# Nanobody replacements against an Asp23/Gls24 family protein

The starting design was a 117-residue nanobody (VHH), modelled with its CDR2 and CDR3 loops against an Asp23/Gls24 family envelope stress response protein from Caldisericum exile. The target sequence may be one domain of that protein. All structures and binding effects here were computed, and none was measured in an experiment.

Target: MSKIILTIDALSSIIENVVLNIEGVKGLYGKSPVKCVFEDSIINVEVNVVARFDYDLRNLGNLIAETVKLEVENITPFKVSEIIVIFGDISYES

Starting design: QVQLVESGGGLVQAGGSLRLSCAASGIDISTAIMAWYRQDPGKQRALVARIGSKGTIDYDDSVKGRFTISRDNAKNTVHLQMNSLKPEDTAVYYCNAFDLEEFVMYWGQGTQVTVSS

Predicted complex (target, then binder):
């Protein structure tokens, strides 16, 4: 009875919103900051962000990856294999 | 019009077996991720098993070794063989299809599985 249309653009937007709500993330970097690559039932995700200057990037990167993994696996039947977090810029505004 | 119709649920004693079936119409499941989810009252649906269009299979840890997901593309059906059932397996089980060509997800209506002590 239920049909859900979940376009690649919609999935990317959900990931963007989740990432923007993480403390230490000041923004997204570039024109296409989220890239998803699909292999059958597996998804690999790349996110490119602007981090706040006073955050530990290793800890922030891990938090971003885990948060994205949990959200994607919660809303889709895909299994997340790899999350690549790119810090494309650093913001010196607090 | 796409439909996923689950069947095979029911009441069974602990240690018993059930075989759930999901009959799809209106889509060709050969290009879909097929999955079974369960739902407990008041909780979100949780993945039990998934099978990709190329045969990649994953199970929730709680059912590994007891449940087997399979697909029959010729009959456009997916099955969940549920062995060594426990009272904790009691839930409504839903069939899910994610069409990889159109990027559209469909849900069935669910089938009740009840496992008594």
């Amino acid at each position: 009875m239920s049909k859900i249309i979940l376009t690649i653009d919609a999935l990317s937007s959900i990931i963007e919103n989740v990432v923007l709500n993480i403390e230490g993330v000041k923004g997204l970097y570039g024109k296409s900051p989220v890239k998803c690559v699909f292999e059958d039932s597996i998804i690999n995700v790349e996110v490119n962000v602007v981090a706040r200057f006073d955050y530990d990037l290793r800890n922030l990167g891990n938090l971003i990856a885990e948060t994205v993994k949990l959200e994607v696996e919660n809303i889709t039947p895909f299994k997340v294999s790899e999350i690549i977090v790119i810090f494309g810029d650093i913001s010196y505004e607090s | 019009q796409v439909q996923l119709v689950e069947s095979g649920g029911g009441l069974v004693q602990a240690g018993g077996s059930l075989r759930l079936s999901c009959a799809a119409s209106g889509i060709d499941i050969s290009t879909a991720i097929m999955a079974w989810y369960r739902q407990d009252p008041g909780k979100q649906r949780a993945l039990v098993a998934r099978i990709g269009s190329k045969g990649t299979i994953d199970y929730d840890d709680s059912v590994k070794g007891r449940f087997t997901i399979s697909r029959d593309n010729a009959k456009n059906t997916v099955h969940l063989q549920m062995n060594s059932l426990k009272p904790e397996d009691t839930a409504v089980y839903y069939c899910n299809a994610f069409d990889l060509e159109e990027f559209v997800m469909y849900w069935g209506q669910g089938t009740q599985v009840t496992v008594s002590s």

Numbering runs sequentially along each chain, without an antibody scheme. CDR3 lay along the target's N-terminal segment, where the binder's Phe103 and Met105 formed main-chain hydrogen bonds with target Leu6 and Ile4. The binder's Ile33, Phe98 and Leu100 gathered around target Phe78. In CDR2, Ser53 and Lys54 hydrogen-bonded to target Asp40, and Arg50 to the backbone of target Pro77.

A script chose the replacements. Each mutant was built on and compared with the current lead, the best design up to that point.

## K54H and Y106V

In CDR2, Lys54 lay against target Asp40 and bonded to it through its main chain. In CDR3, Tyr106 rested on target Lys3. With histidine and valine in their places, predicted affinity was far lower. The mutant could not be placed reliably on the target, and the old contacts did not explain so large a drop.

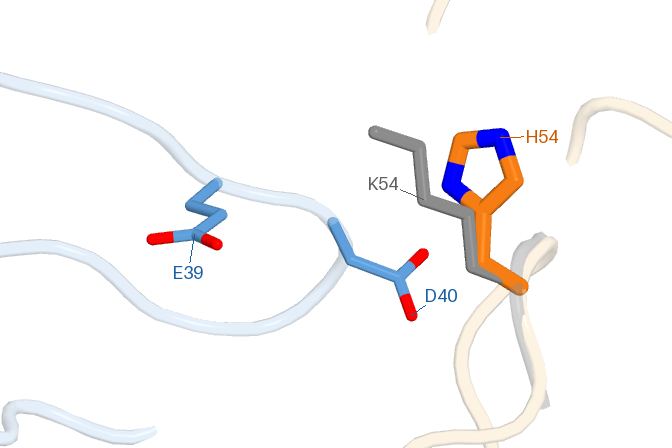
K54H beside target Glu39 and Asp40, with the old side chain in gray, the new one in orange and target residues in blue. These views use one predicted model apiece and draw its polar contacts as dashes; only those that persist from model to model count as bonds in the text.

## G52R and L100P

Gly52 in CDR2 only grazed target Asp40 and Ser41, while Leu100 in CDR3 contacted target Asp40 and Phe78. Computed binding went down sharply, and the model gave no dependable binding position. Arginine may have crowded a tight turn, or proline may have distorted CDR3.

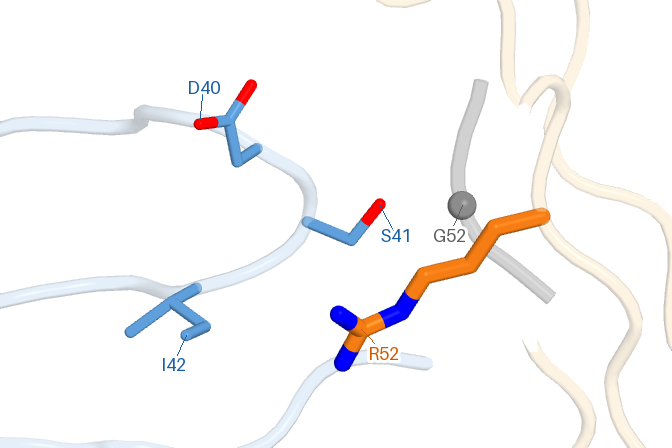
G52R with target Asp40, Ser41 and Ile42.

## I33E and L100H

Ile33 in CDR1 sat against target Ser41, Pro77 and Phe78, and Leu100 shared that phenylalanine. The modelled interface deteriorated badly, leaving the arrangement of the chains uncertain. Both replacements brought polar groups to a largely nonpolar patch, where shedding water would probably be costly. Their effects could not be separated.

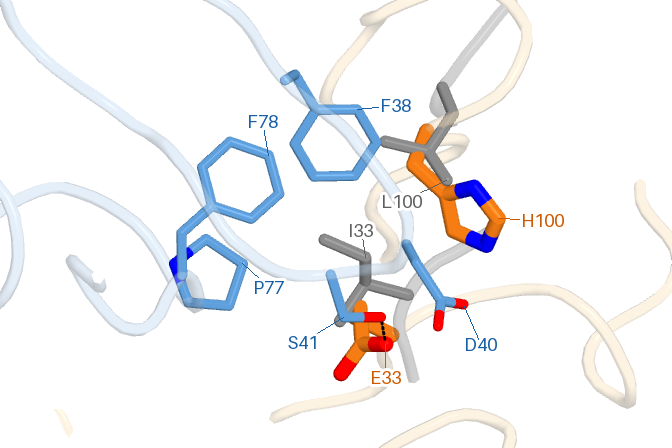
I33E and L100H among target Phe38, Asp40, Ser41, Pro77 and Phe78.

## N96S

Asn96, at the base of CDR3, just reached target Pro77. The serine mutant ranked lower. Ser96 made no consistent contact with the target. The binder's Gly55 and Thr56 gained hydrogen bonds to target Asp40, but its Met105 and Gln109 lost contact with target Ile4 and Met1, respectively. The shorter side chain may have left a gap that let the nanobody shift.

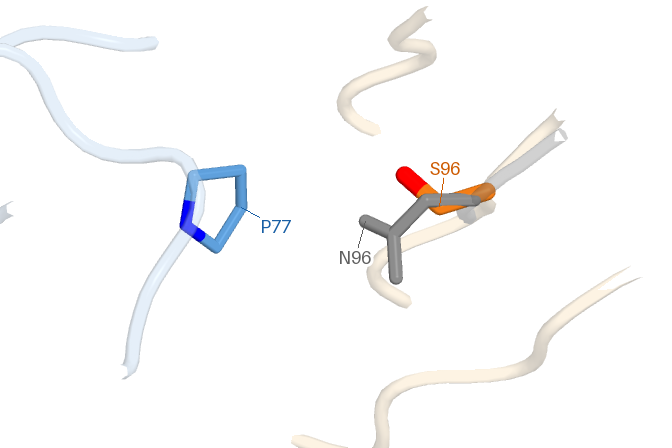
N96S next to target Pro77.

## G52F and N96Q

The binder's Gly52 had marginal contact with target Asp40 and Ser41, as did its Asn96 with target Pro77. Enlarging both gave much lower predicted affinity, with no trustworthy model of the complex. As with arginine, a lack of room at position 52 was plausible, although the glutamine could also have contributed.

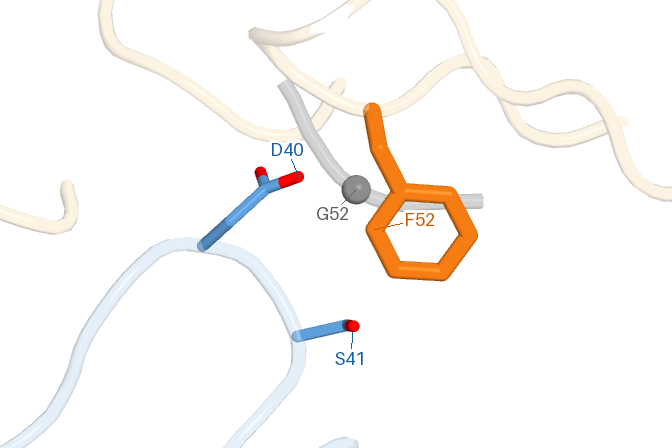
G52F near target Asp40 and Ser41.

## K54H and F98Y

Here the replacement of Lys54, next to target Asp40, was paired with one at Phe98, the CDR3 ring lying on target Pro77 and Phe78. The modelled interface improved, and this mutant became the current lead.

His54 kept the lysine's main-chain bond and contact. Tyr98 kept the ring contacts, reached target Thr76 and hydrogen-bonded to the backbone of target Leu6. Elsewhere, the binder's Gly55 and Thr56 bonded to target Asp40, and Arg50 met target Phe78. Its Phe103, Val104 and Met105 lost packing against target Phe78, Ile5 and Ile4, respectively. The tyrosine hydroxyl offered a plausible explanation, adding a polar anchor while preserving the ring, but neither replacement was tested alone.

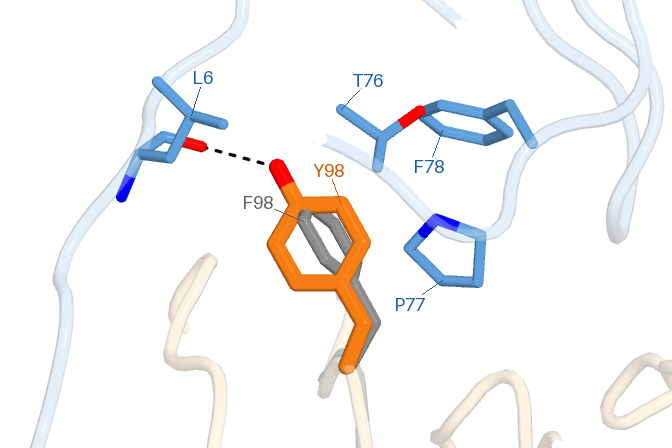
F98Y with target Leu6, Thr76, Pro77 and Phe78.

## R50Y and Y98D

Arg50 in CDR2 bonded to the backbone of target Pro77 and lay along target Phe78 and Lys79. The binder's Tyr98 linked target Leu6 to that same loop. This mutant ranked far below the current lead, and its placement was unresolved. Tyrosine probably could not reproduce the arginine's bond, while aspartate put a charge where a ring had covered nonpolar surface. Either could have been responsible.

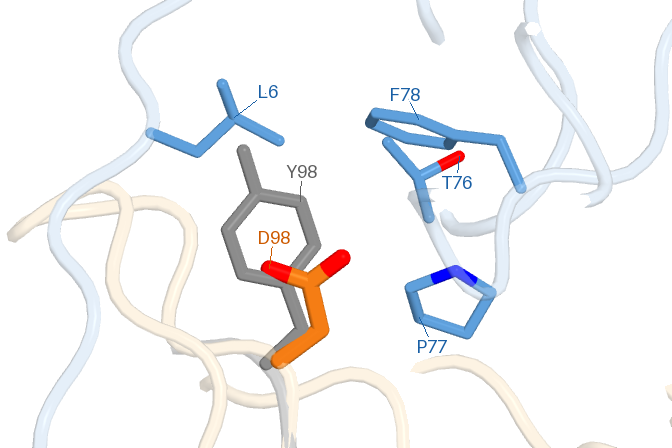
Y98D with target Leu6, Thr76, Pro77 and Phe78, the mutant overlaid on the earlier design's pose.

## I33S

The binder's Ile33, in contact with target Ser41, Pro77 and Phe78, became serine. Computed binding went down steeply, and no clear binding mode emerged. This replacement stood alone, suggesting that a small polar group could not supply the isoleucine's hydrophobic packing.

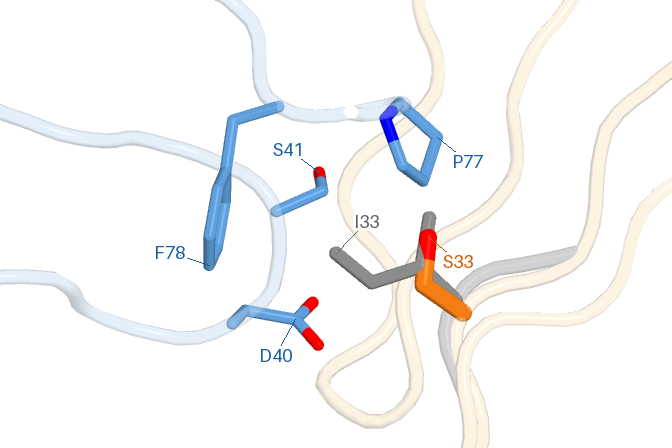
I33S near target Asp40, Ser41, Pro77 and Phe78, the mutant overlaid on the earlier design's pose.

## R50D and H54T

In CDR2, Arg50 held the backbone of target Pro77, and His54 sat against target Asp40. Predicted affinity was much lower after both were replaced, and the docking was unreliable. Aspartate is short and cannot normally donate a hydrogen bond to a backbone carbonyl, which may have outweighed any attraction to target Lys79. The threonine's share was unknown.

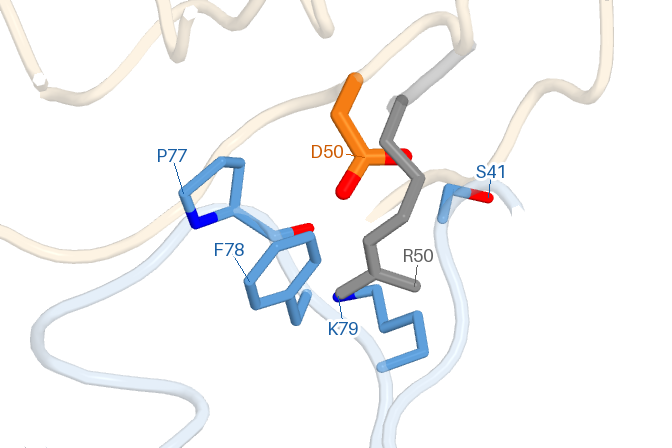
R50D with target Ser41, Pro77, Phe78 and Lys79.

## G52E and S53T

The binder's Gly52 skimmed target Asp40 and Ser41, and its neighbor Ser53 bonded to that aspartate through both main chain and side chain. The modelled interface deteriorated severely, with no credible orientation remaining. Glutamate added bulk and a like charge beside the aspartate, and threonine's extra methyl may have disturbed the turn. Every replacement of Gly52 had fared poorly, though always with a second change present.

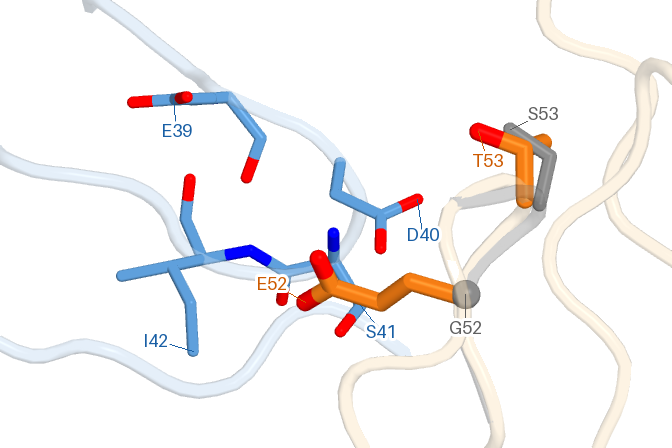
G52E and S53T beside target Glu39, Asp40, Ser41 and Ile42, the mutant overlaid on the earlier design's pose.

## I33W

Tryptophan took the place of the binder's Ile33 against target Ser41, Pro77 and Phe78. The mutant ranked far lower and could not be positioned with any certainty. Taken with the serine and glutamate results, this suggested a site that needed the right size as well as hydrophobicity, with the indole probably too large.

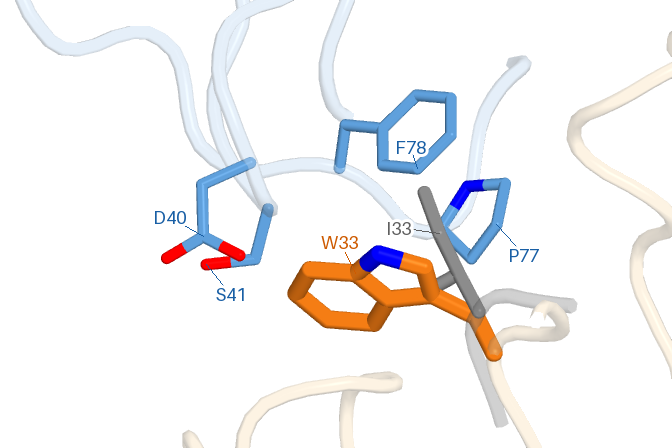
I33W among target Asp40, Ser41, Pro77 and Phe78.

## V104T

Val104 in CDR3 rested against target Lys3. With threonine there, computed binding was essentially unchanged, so the current lead was retained. Thr104 contacted target Ile5 instead. Both side chains are beta-branched and similar in size, which probably let either suit this extended stretch.

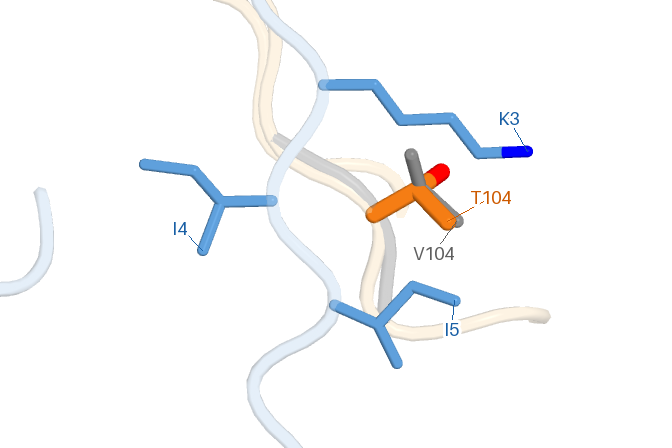
V104T alongside target Lys3, Ile4 and Ile5.

## Y106V

The binder's Tyr106, which lay on target Lys3, was this time the only residue replaced. Predicted affinity was higher, and the mutant took over as the current lead.

Val106 still touched target Lys3, now joined by the binder's Val2. The binder's Phe103 gained packing against target Leu6 and Met105 regained it against target Ile4, while Arg50 lost contact with target Phe78. A smaller, strand-favoring residue may have let CDR3 settle more closely. The effect apparently depended on context: His54 and Val106 had ranked far lower together in the first mutant, which differed from this one only in having Phe98.

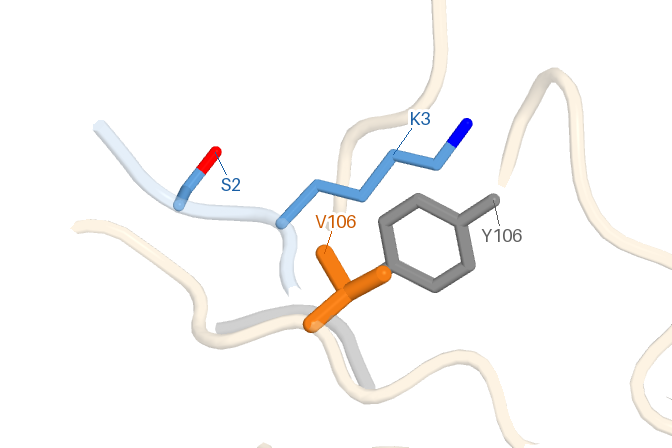
Y106V next to target Ser2 and Lys3.

## Y98S and L100Y

In CDR3, Tyr98 bonded to target Leu6 and covered target Thr76, Pro77 and Phe78, while Leu100 now lay against target Phe38 and Phe78. Computed binding went far down, and the complex was poorly defined. Serine has a hydroxyl but lacks tyrosine's reach and ring surface. The larger residue at position 100 may also have fitted badly.

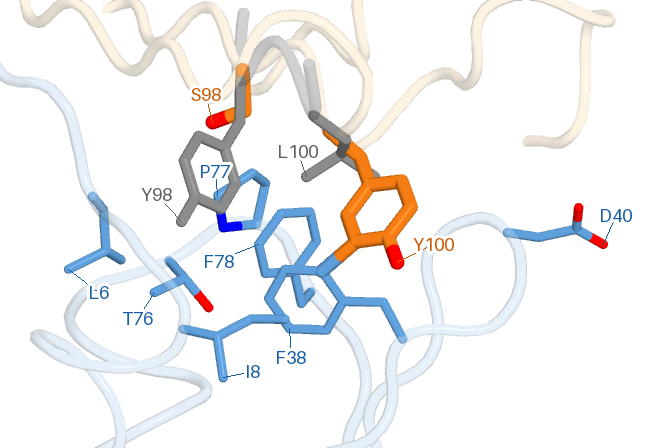
Y98S and L100Y with target Leu6, Phe38, Pro77 and Phe78 among the surrounding residues.

## D58Y and M105Q

Asp58 in CDR2 formed a salt bridge with target Lys79. Met105 in CDR3 paired with the backbone of target Ile4 and touched both that residue and target Thr76. The modelled interface deteriorated greatly, and no reliable geometry was obtained. Losing the charge pair, making the methionine site polar, or both could have accounted for it.

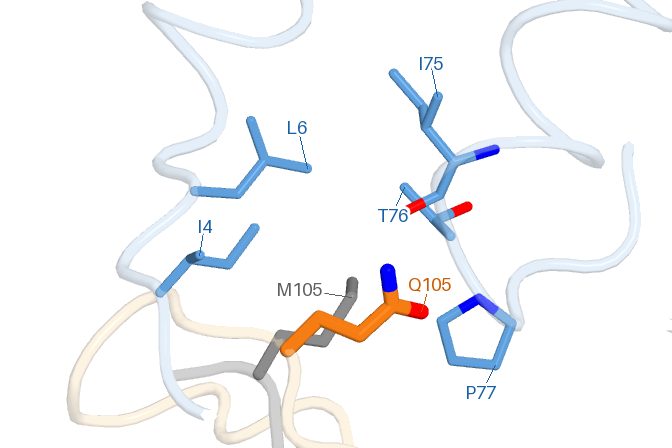
M105Q near target Ile4, Leu6, Ile75, Thr76 and Pro77, the mutant overlaid on the earlier design's pose.

## T56L and N96L

Thr56 in CDR2 bonded to target Asp40 through main chain and side chain, and also touched target Ile42. The binder's Asn96 still only brushed target Pro77. The double leucine mutant ranked higher and became the current lead.

Leu56 gave up the hydrogen bonds but stayed against target Ile42, and Leu96 made firmer contact with target Pro77. The binder's Leu100 regained contact with target Asp40. Its Gly55 lost the bond to that aspartate, Tyr98 left target Thr76, and Phe103 lost its packing against target Leu6. Added hydrophobic burial may have outweighed these losses, although neither leucine could be credited individually.

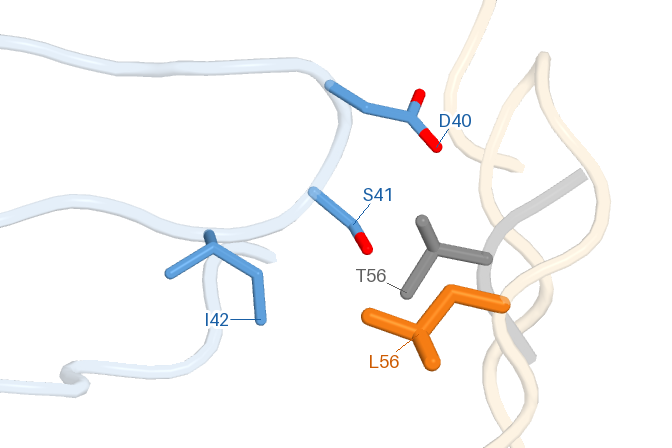
T56L with target Asp40, Ser41 and Ile42.

## The final design

The best design overall carried K54H, T56L, N96L, F98Y and Y106V. It ranked far higher than the starting design, and its interface was predicted with confidence.

Final design: QVQLVESGGGLVQAGGSLRLSCAASGIDISTAIMAWYRQDPGKQRALVARIGSHGLIDYDDSVKGRFTISRDNAKNTVHLQMNSLKPEDTAVYYCLAYDLEEFVMVWGQGTQVTVSS

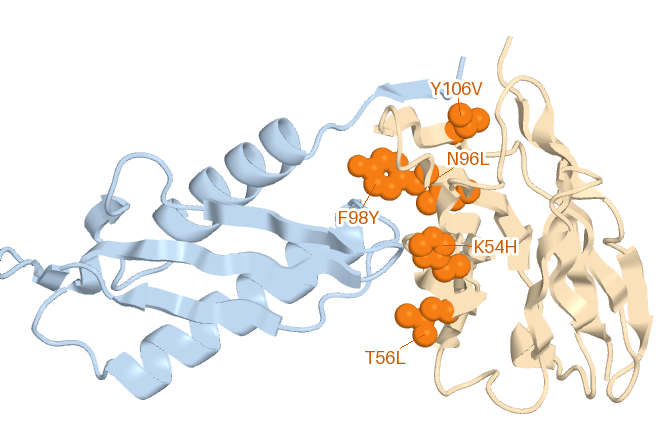
The whole final complex, with the target in pale blue, the binder in pale orange and side chains that differ from the start as orange spheres.

## What the predictions favored

The predictions favored a snug hydrophobic cluster around target Pro77 and Phe78, built from the binder's Ile33, Leu96, Tyr98 and Leu100. Position 33 had the clearest need, a medium-sized nonpolar side chain, since serine and tryptophan each sharply lowered computed binding. Tyr98 combined ring packing with a hydrogen bond to the backbone of target Leu6.

Along the target's N-terminal segment, the preferred binder kept main-chain pairing through Phe103 and Met105, with nonpolar side chains meeting target Ile8, Phe38 and Ile4. Binder position 104 tolerated valine or threonine, and valine was favored at 106 with Tyr98 present. In CDR2, the best model retained hydrogen bonds from Ser53 and His54 to target Asp40, Arg50's bond to the backbone of target Pro77, and Asp58's salt bridge with target Lys79. The binder's Leu56 covered target Ile42.

The predictions argued against shrinking binder position 96 to serine. On weaker evidence from paired replacements, they also disfavored bulk at Gly52, replacing Arg50 or Leu100, dropping the ring at 98, and putting charge into the hydrophobic cluster.